The nanobody covered a largely apolar surface of its target, where an exposed strand ran beside a loop and the end of a helix. The target was the cyclophilin TM1367-like domain-containing protein from Pseudomonas, and the sequence used may be one domain of it.

Target sequence: MLVHISINEVRLLGGASEFNAISRAIRKCQVGAVIRLPLEIQRCNYGAFEVRCTTGFAGVGVQGDTVFIAYPESLRRTLPPYFSMPLETQSGSQFFLSAWQMDDLRVLLGDSLTMVLDVGEQR

Starting nanobody sequence: QVQLQESGGGLVQAGGSLRLSCAASGRTSSLEIMGWFRQAPGKEREFVATIRLSDGSAYYTDSVKGRFTISRDNAKNTVYLQMNSLKPDDTAVYYCAAADFVFFNYGREEQYGYWGQGTQVTVSS

Modelled complex:
Amino acid sequence: MLVHISINEVRLLGGASEFNAISRAIRKCQVGAVIRLPLEIQRCNYGAFEVRCTTGFAGVGVQGDTVFIAYPESLRRTLPPYFSMPLETQSGSQFFLSAWQMDDLRVLLGDSLTMVLDVGEQR
Amino acid sequence: QVQLQESGGGLVQAGGSLRLSCAASGRTSSLEIMGWFRQAPGKEREFVATIRLSDGSAYYTDSVKGRFTISRDNAKNTVYLQMNSLKPDDTAVYYCAAADFVFFNYGREEQYGYWGQGTQVTVSS
């Protein structure tokens, strides 16, 4: 799995199974839990993607070489559907997550950040 | 544990300049971002400027762009706010803030886990 970051965009490149794993991790995460998924650091400058369950704050950010989603436990059931997809989802499919389209995402993304789930070949 | 200490506040005439400093101490090697917020009497605290410690990228609220410059000295664990062309509306308590991570929405107070006690800046007309 890869991460590319630009001014108002965080792009995750991975297979459908990896995005479904993120969805499951969000649902299972309890306060203080951190679920870590490896990234291909030589291809994207980041070594891990983390799902962090918090007591009250939400956001997408970076800490060292780790990109993370932080969310309060109250969103544990709200966020997973945004990351789940059919296993047969075609390579090249892109899913745009933004507060403009999905008000539930405003707590995580704010008014300007877009997260893109970019479905690619698993290599 | 990180402790932040502001300095450089004071009284200045409109059109004048001040330079604020914020020195960080304690476990500073984990810090990713430092910045400034301000609170005028009777108003909510607002974002002013922030700087990423790794690469020096700076972000400003619109009302200070072109007048204020944030900078860093990583060797001293210190950030500076150079405030030029000061206006009475810039009168506030200025707070230094820091975090060991960066949200991609830089103006959010919730990002910053460490805060200084504040330094008063008063701009007379």

Residues were numbered sequentially along each chain, not by an antibody scheme. Every structure and every outcome described here was computed; nothing was tested at the bench.

In the starting design, the third binding loop, CDR3, did most of the work. The backbones of the binder's Val102 and Phe104 hydrogen-bonded with those of the target's Val62 and Val60, and the backbone of Asp100 hydrogen-bonded to Gln63. Phe101 lay against Gln63 and Phe68, Phe103 against Phe57, Ala58, Gly59 and Phe68, and Phe104 against a group of apolar residues that included Ile5, Val10 and Leu113. The Arg108 side chain hydrogen-bonded to the backbone of Ala58. In CDR1, Glu32 touched Gln63 and hydrogen-bonded to the backbone of Gly64.

Trial 1 combined Phe104Val and Gln111Gly, both in CDR3. For this variant, predicted binding to the target deteriorated, and the starting design remained the running best. Phe104 had filled the apolar area around Ile5, Val10 and Leu113, while Gln111 had no lasting contact with the target. The model could not place the altered loop reliably, so the contacts did not explain the loss, and it could not be divided between the two mutations.

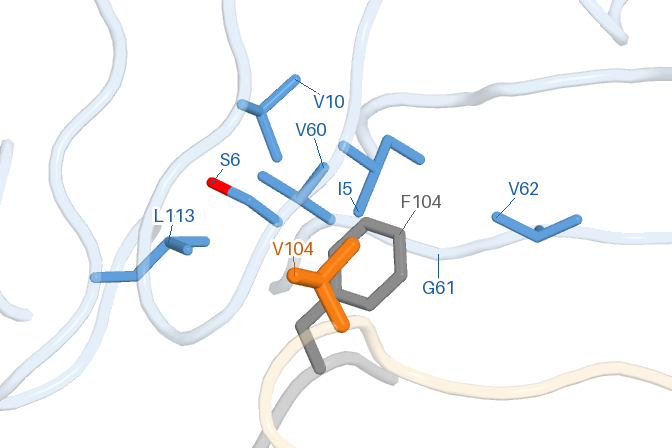
Phe104Val, with the old side chain in gray, the new one in orange and target residues, including Ile5, Val10, Val60 and Leu113, in blue. Each close-up shows one of several predicted models, with close polar atoms joined by dashes; the text counts only contacts that most of the models share.

Trial 2 combined Phe103Pro and Phe104Val, neighbors in the middle of CDR3. Predicted binding after the pair was stronger, and this variant became the running best. Pro103 made only slight contact with Val60 and Gly61, giving up Phe103's place against Phe57 and Phe68. Val104 kept the backbone pairing with Val60 and stayed against Ile5, Val10 and Leu113. Nearby, Phe101 gained contact with Gly61, and Asn105 hydrogen-bonded to Ser112. Arg108 exchanged its bond to the backbone of Ala58 for one to that of Val107. A smaller apolar side chain probably sufficed at 104, though the gain belonged to the pair.

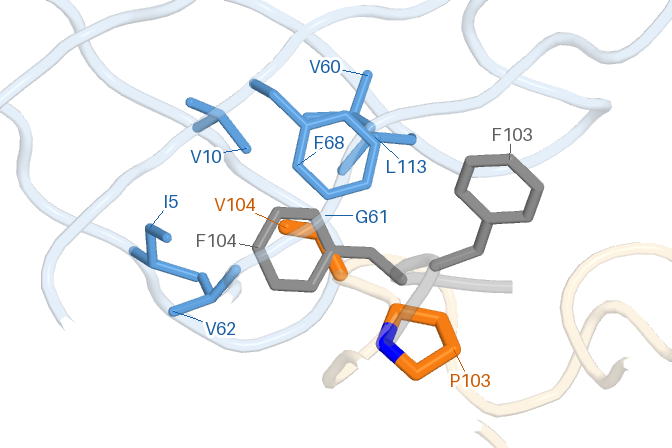
Phe103Pro and Phe104Val beside target residues Ile5, Val10, Val60, Phe68 and Leu113.

Trial 3 made Gln111Gly alone, near the end of CDR3. After this mutation, the binder was predicted to show a large loss in affinity relative to the running best, which was kept. In that design Gln111 lay against Phe57, and its side chain hydrogen-bonded to the backbone of Ala58. Glycine has no side chain with which to do either, a likely reason for the loss, although the model gave no dependable placement for the variant.

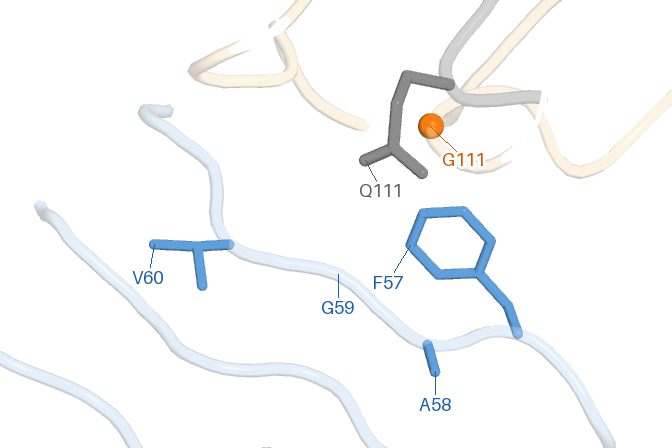
Gln111Gly beside target residues Phe57, Ala58, Gly59 and Val60.

Trial 4 combined Val102Tyr and Pro103Trp. For the binder carrying both, association with the target was predicted to be disfavored relative to the running best, which stayed in place. Tyr102 preserved the backbone pairing with Val62 and added side-chain contact there. Trp103 spread over Phe57, Ala58, Gly59, Val60, Gly61, Phe68 and Ala70. Meanwhile, Phe101 lost its contacts with Phe57 and Gly61, and Val104 lost Gly61. The added aromatic bulk may have displaced these neighbors, but the trial did not separate the two mutations.

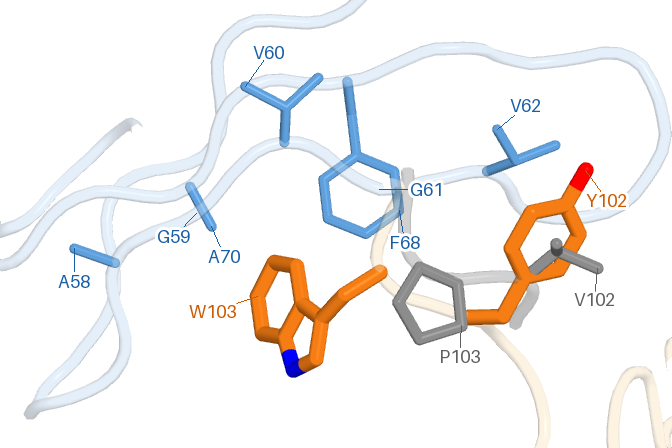
Val102Tyr and Pro103Trp beside target residues Gly59, Val60, Val62, Phe68 and Ala70.

Trial 5 made Phe101Trp. The calculations indicated that it strongly disfavored complex formation with the target, so the running best was unchanged. Phe101 had rested against Phe57, Gly61, Gln63 and Phe68. Tryptophan is also aromatic but larger, and may have been too bulky for this site; with no trustworthy placement of the variant, that remained an inference.

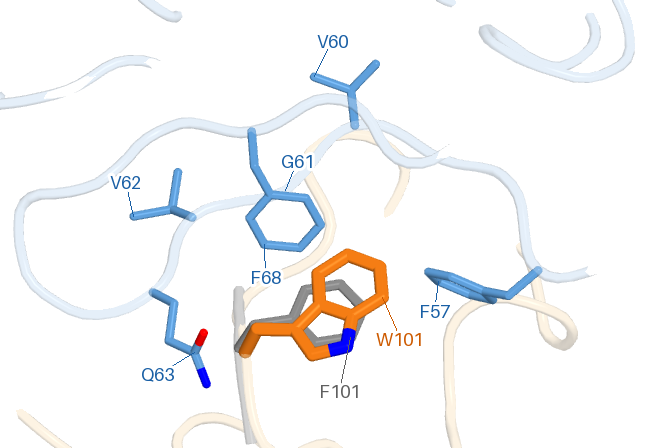
Phe101Trp beside target residues Phe57, Gly61, Gln63 and Phe68.

Trial 6 combined Phe101Leu and Gln111Tyr. For this variant, predicted binding to the target deteriorated greatly, and the running best was retained. Leucine replaced the aromatic ring that had met Phe57 and Phe68, while tyrosine replaced the glutamine that had touched Phe57 and bonded to the backbone of Ala58. Neither new side chain could be positioned with confidence, and the pair alone did not show which change mattered.

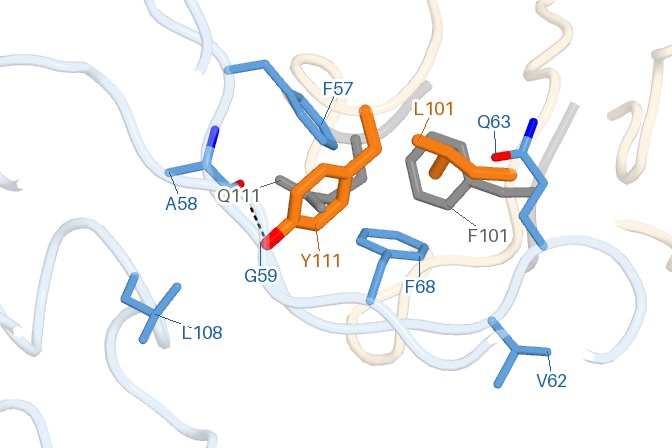
Phe101Leu and Gln111Tyr beside target residues Phe57, Ala58, Gln63, Phe68 and Leu108.

Trial 7 made Phe101Leu by itself. Predicted binding after the mutation was much weaker, and the running best did not change. Leucine at 101 was therefore enough for a large predicted loss without any change at 111. It is apolar, like phenylalanine, but smaller and not aromatic, which probably suited the surface formed by Phe57, Gln63 and Phe68 less well. Again, the modelled placement was too uncertain to show the new contacts.

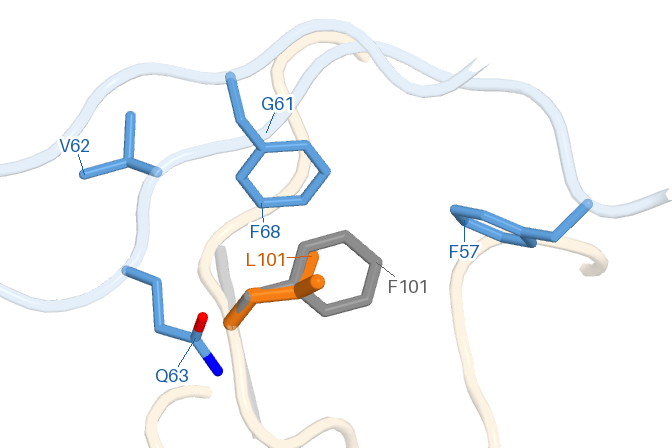
Phe101Leu laid onto the earlier design's pose, beside target residues Phe57, Gly61, Gln63 and Phe68.

Trial 8 made Asn105Pro, in CDR3 just after Val104. After this mutation, the binder was predicted to show a gain in affinity over the running best, and it took over that role. Asn105 had hydrogen-bonded to Ser112; Pro105 gave up that bond and lay against Leu113 instead. Arg52, in CDR2, gained a side-chain hydrogen bond to the backbone of Gly64, while Val104 lost contact with Val10. An apolar side chain beside apolar Leu113 was a plausible source of the gain.

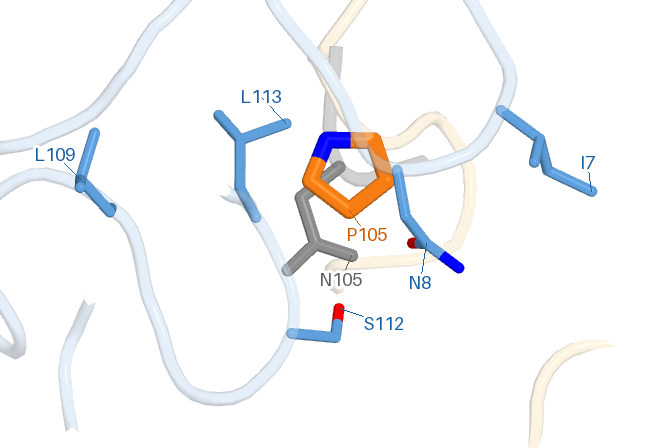
Asn105Pro beside target residues Ile7, Asn8, Leu109, Ser112 and Leu113.

Trial 9 made Val102Trp. For the binder carrying it, association with the target was predicted to be strongly disfavored relative to the running best, which was kept. The backbone pairing with Val62 survived, and Trp102 even gained side-chain contact with that residue. However, Glu32 lost its contact with Gln63, and Arg52 lost its hydrogen bond to Gly64. The large side chain probably cost more around it than it gained.

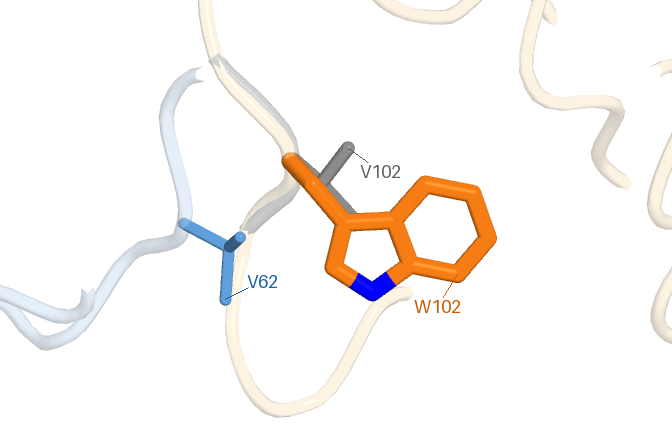
Val102Trp beside target residue Val62.

Trial 10 combined Arg52His and Gln111Phe. The calculations indicated that the pair strongly disfavored complex formation with the target, and the running best stood. His52 held no lasting contact, so the bond to the backbone of Gly64 disappeared. Phe111 touched Phe57, Ala58 and Gly59 but lacked glutamine's hydrogen bond to Ala58, and Arg108 lost its bond to Val107. The lost polar contacts probably outweighed the added apolar one, with the shares of the two mutations unknown.

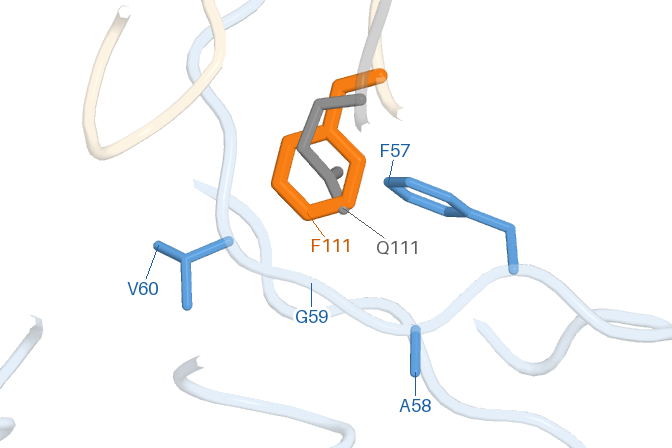
Gln111Phe beside target residues Phe57, Ala58, Gly59 and Val60.

Trial 11 made Gln111Gly again, now in a binder carrying Pro105. For this variant, predicted binding to the target improved, and it became the running best. Gly111 kept only a trace of contact with Phe57, but Arg108 now touched Phe57 and hydrogen-bonded to the backbone of Ala58, taking over glutamine's former partners. Glu110 also came against Phe57, while Phe101 lost Gly61. Arginine's takeover may have offset the loss of glutamine. The contacts did not show why the same mutation had fared so differently with Asn105.

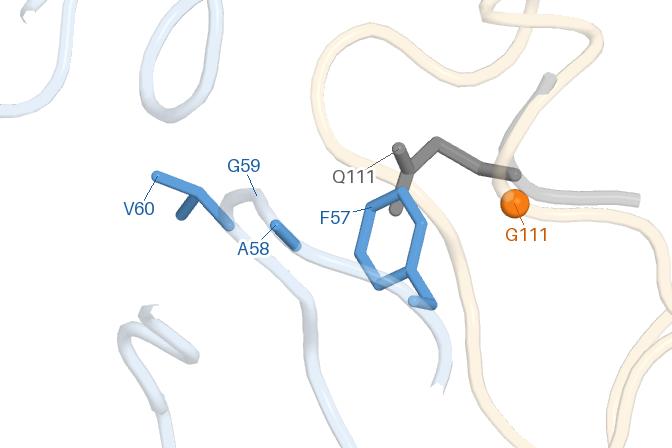
Gln111Gly in the binder carrying Pro105, beside target residues Phe57, Ala58, Gly59 and Val60.

Trial 12 made Glu32Trp, in CDR1. Predicted binding after the mutation was weaker, and the running best remained. Glu32 had touched Gln63 and hydrogen-bonded to the backbone of Gly64. Trp32 touched both residues but did not make the bond. Arg52 also lost its bond to Gly64, and Arg108 its contact with Phe57, though Phe101 regained Gly61. Exchanging a charged side chain for a large aromatic one probably sacrificed useful polar contact here.

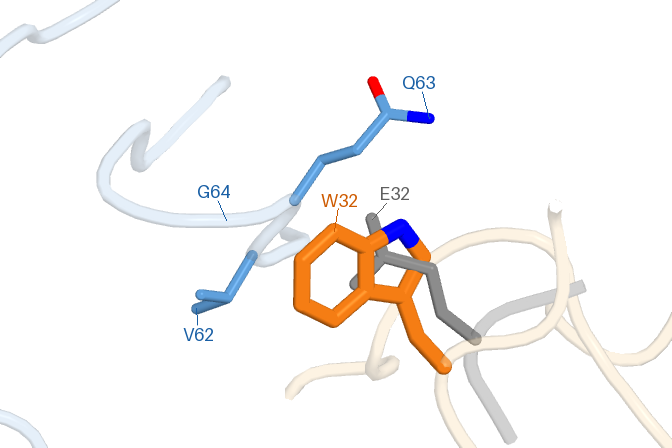
Glu32Trp beside target residues Val62, Gln63 and Gly64.

Trial 13 combined Asp100Glu and Pro105Arg, both in CDR3. After these mutations, the binder was predicted to show a large loss in affinity relative to the running best, which was retained. Asp100 had used its backbone to bond with Gln63, and Pro105 had rested against Leu113. Glutamate keeps the negative charge with a longer side chain, whereas arginine puts a positive charge where an apolar side chain had been. That second change may have suited Leu113 poorly, but no reliable placement emerged, and the effects were not separated.

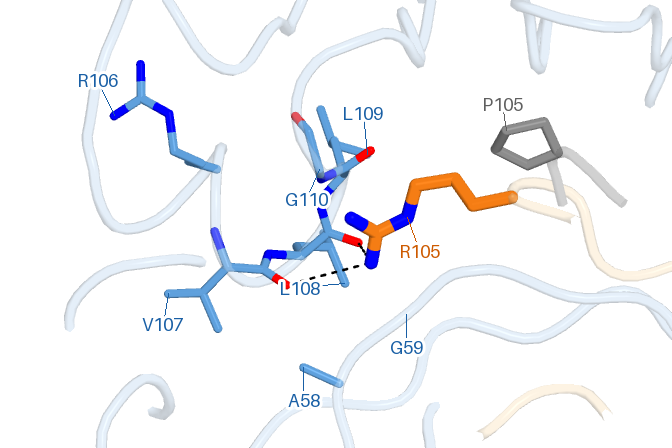
Pro105Arg beside target residues Arg106, Val107, Leu108, Leu109 and Gly110.

Trial 14 combined Phe101Met and Val104Ile. For the binder carrying both, association with the target was predicted to be disfavored relative to the running best, which held. Met101 still touched Phe57, Gln63 and Phe68. Ile104 kept the backbone pairing with Val60 and its apolar neighbors, adding Val62. Arg108 lost contact with Phe57. Loss of the aromatic ring at 101 may have contributed, but the largely preserved contacts did not settle the matter.

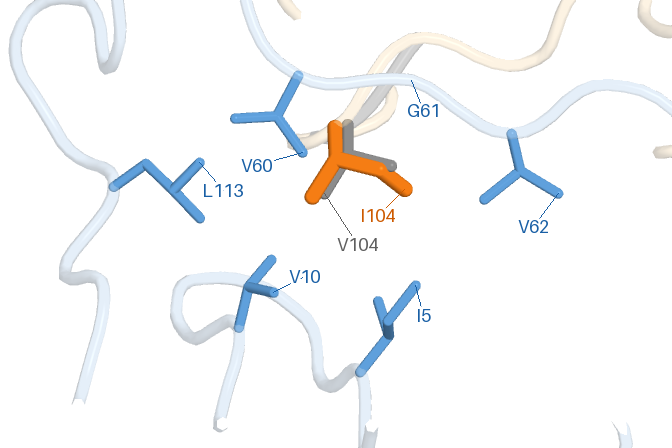
Val104Ile beside target residues Ile5, Val10, Val60, Val62 and Leu113.

Trial 15 made Arg108Trp, toward the end of CDR3. The calculations indicated that it disfavored complex formation with the target, leaving the running best as it was. Arg108 had touched Phe57 while its side chain hydrogen-bonded to the backbones of Ala58, Val107 and Leu108. Trp108 lay against Phe57, Gly59, Leu109 and Gly110, but those bonds were gone, as was Glu110's contact with Phe57. Broader aromatic contact probably did not repay the lost hydrogen bonds.

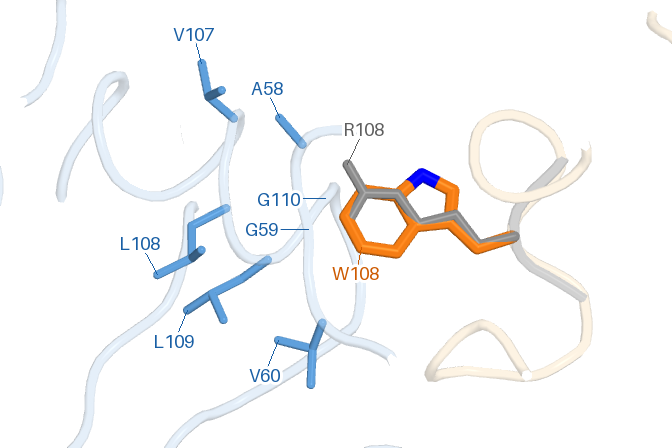
Arg108Trp beside target residues Ala58, Val107, Leu108, Leu109 and Gly110.

Trial 16 combined Arg52Leu and Arg108Lys. For this variant, predicted binding to the target deteriorated, and the running best was kept. Leu52 had no lasting contact in place of arginine's bond to Gly64. Lys108 preserved the positive charge, the contact with Phe57 and the bond to Ala58, but not those to Val107 and Leu108. Glu110 again lost Phe57. Fewer polar contacts probably explained the result, without showing which mutation mattered more.

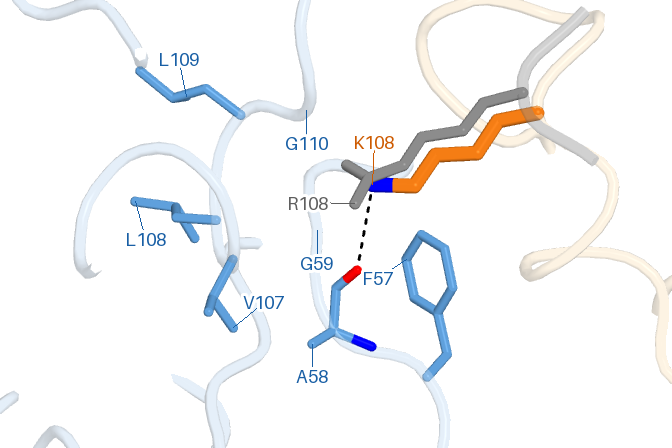
Arg108Lys beside target residues Phe57, Ala58, Val107, Leu108 and Leu109.

Trial 17 combined Val102Tyr and Glu110Asp. Predicted binding after the pair was much weaker, and the running best was not replaced. Tyr102 kept the backbone pairing with Val62 and added side-chain contact, while the shorter Asp110 still touched Phe57. Arg52 lost its bond to Gly64, and Arg108 its bond to Val107. The larger side chain at 102 may have disturbed the surrounding contacts, though the pair left its share uncertain.

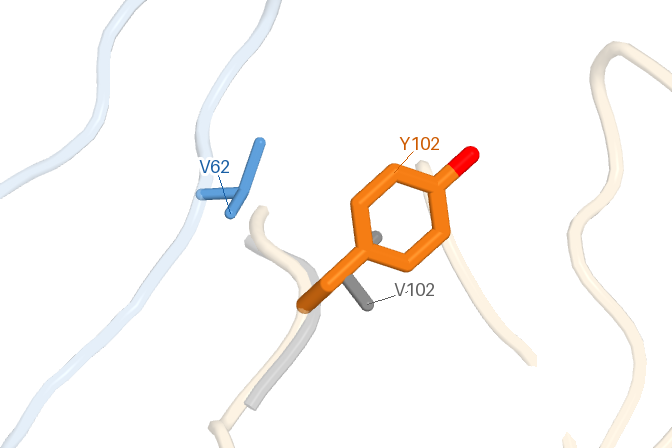
Val102Tyr beside target residue Val62.

The overall best was the binder from trial 11, which carried Phe103Pro, Phe104Val, Asn105Pro and Gln111Gly. Its predicted binding was far stronger than that of the starting design.

Final nanobody sequence: QVQLQESGGGLVQAGGSLRLSCAASGRTSSLEIMGWFRQAPGKEREFVATIRLSDGSAYYTDSVKGRFTISRDNAKNTVYLQMNSLKPDDTAVYYCAAADFVPVPYGREEGYGYWGQGTQVTVSS

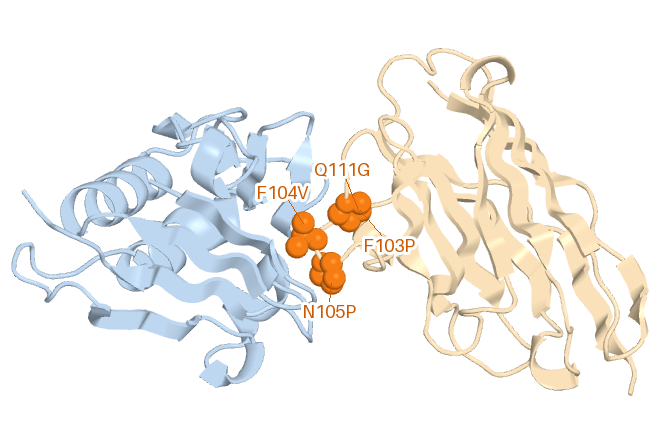
The whole final complex, with the target in pale blue, the binder in pale orange and the side chains that differ from the start as orange spheres.

For this target, the predictions favored a CDR3 that paired with the strand through its backbone, at 102 with Val62 and at 104 with Val60. Valine was the best choice found at both positions. Tryptophan at 102 was predicted to be costly by itself, and tyrosine there appeared only in losing pairs. At 101 the predictions favored phenylalanine, whose aromatic ring met Phe57, Gln63 and Phe68; both the larger tryptophan and the smaller leucine were predicted to weaken binding greatly.

At 105, a compact apolar proline against Leu113 was favored over asparagine. Proline at 103 was supported only alongside valine at 104. Polar side chains mattered around the edges: Arg108 for the backbones of Ala58, Val107 and Leu108, and Glu32 for that of Gly64. Arg52 appeared to help at Gly64 too, but it was never changed alone. Glycine at 111 was favored only once Pro105 was present, so that position should be judged together with its neighbors. Above all, the predictions advised against adding aromatic bulk merely to gain contact, since at 102 and 108 it touched more of the target and still lost.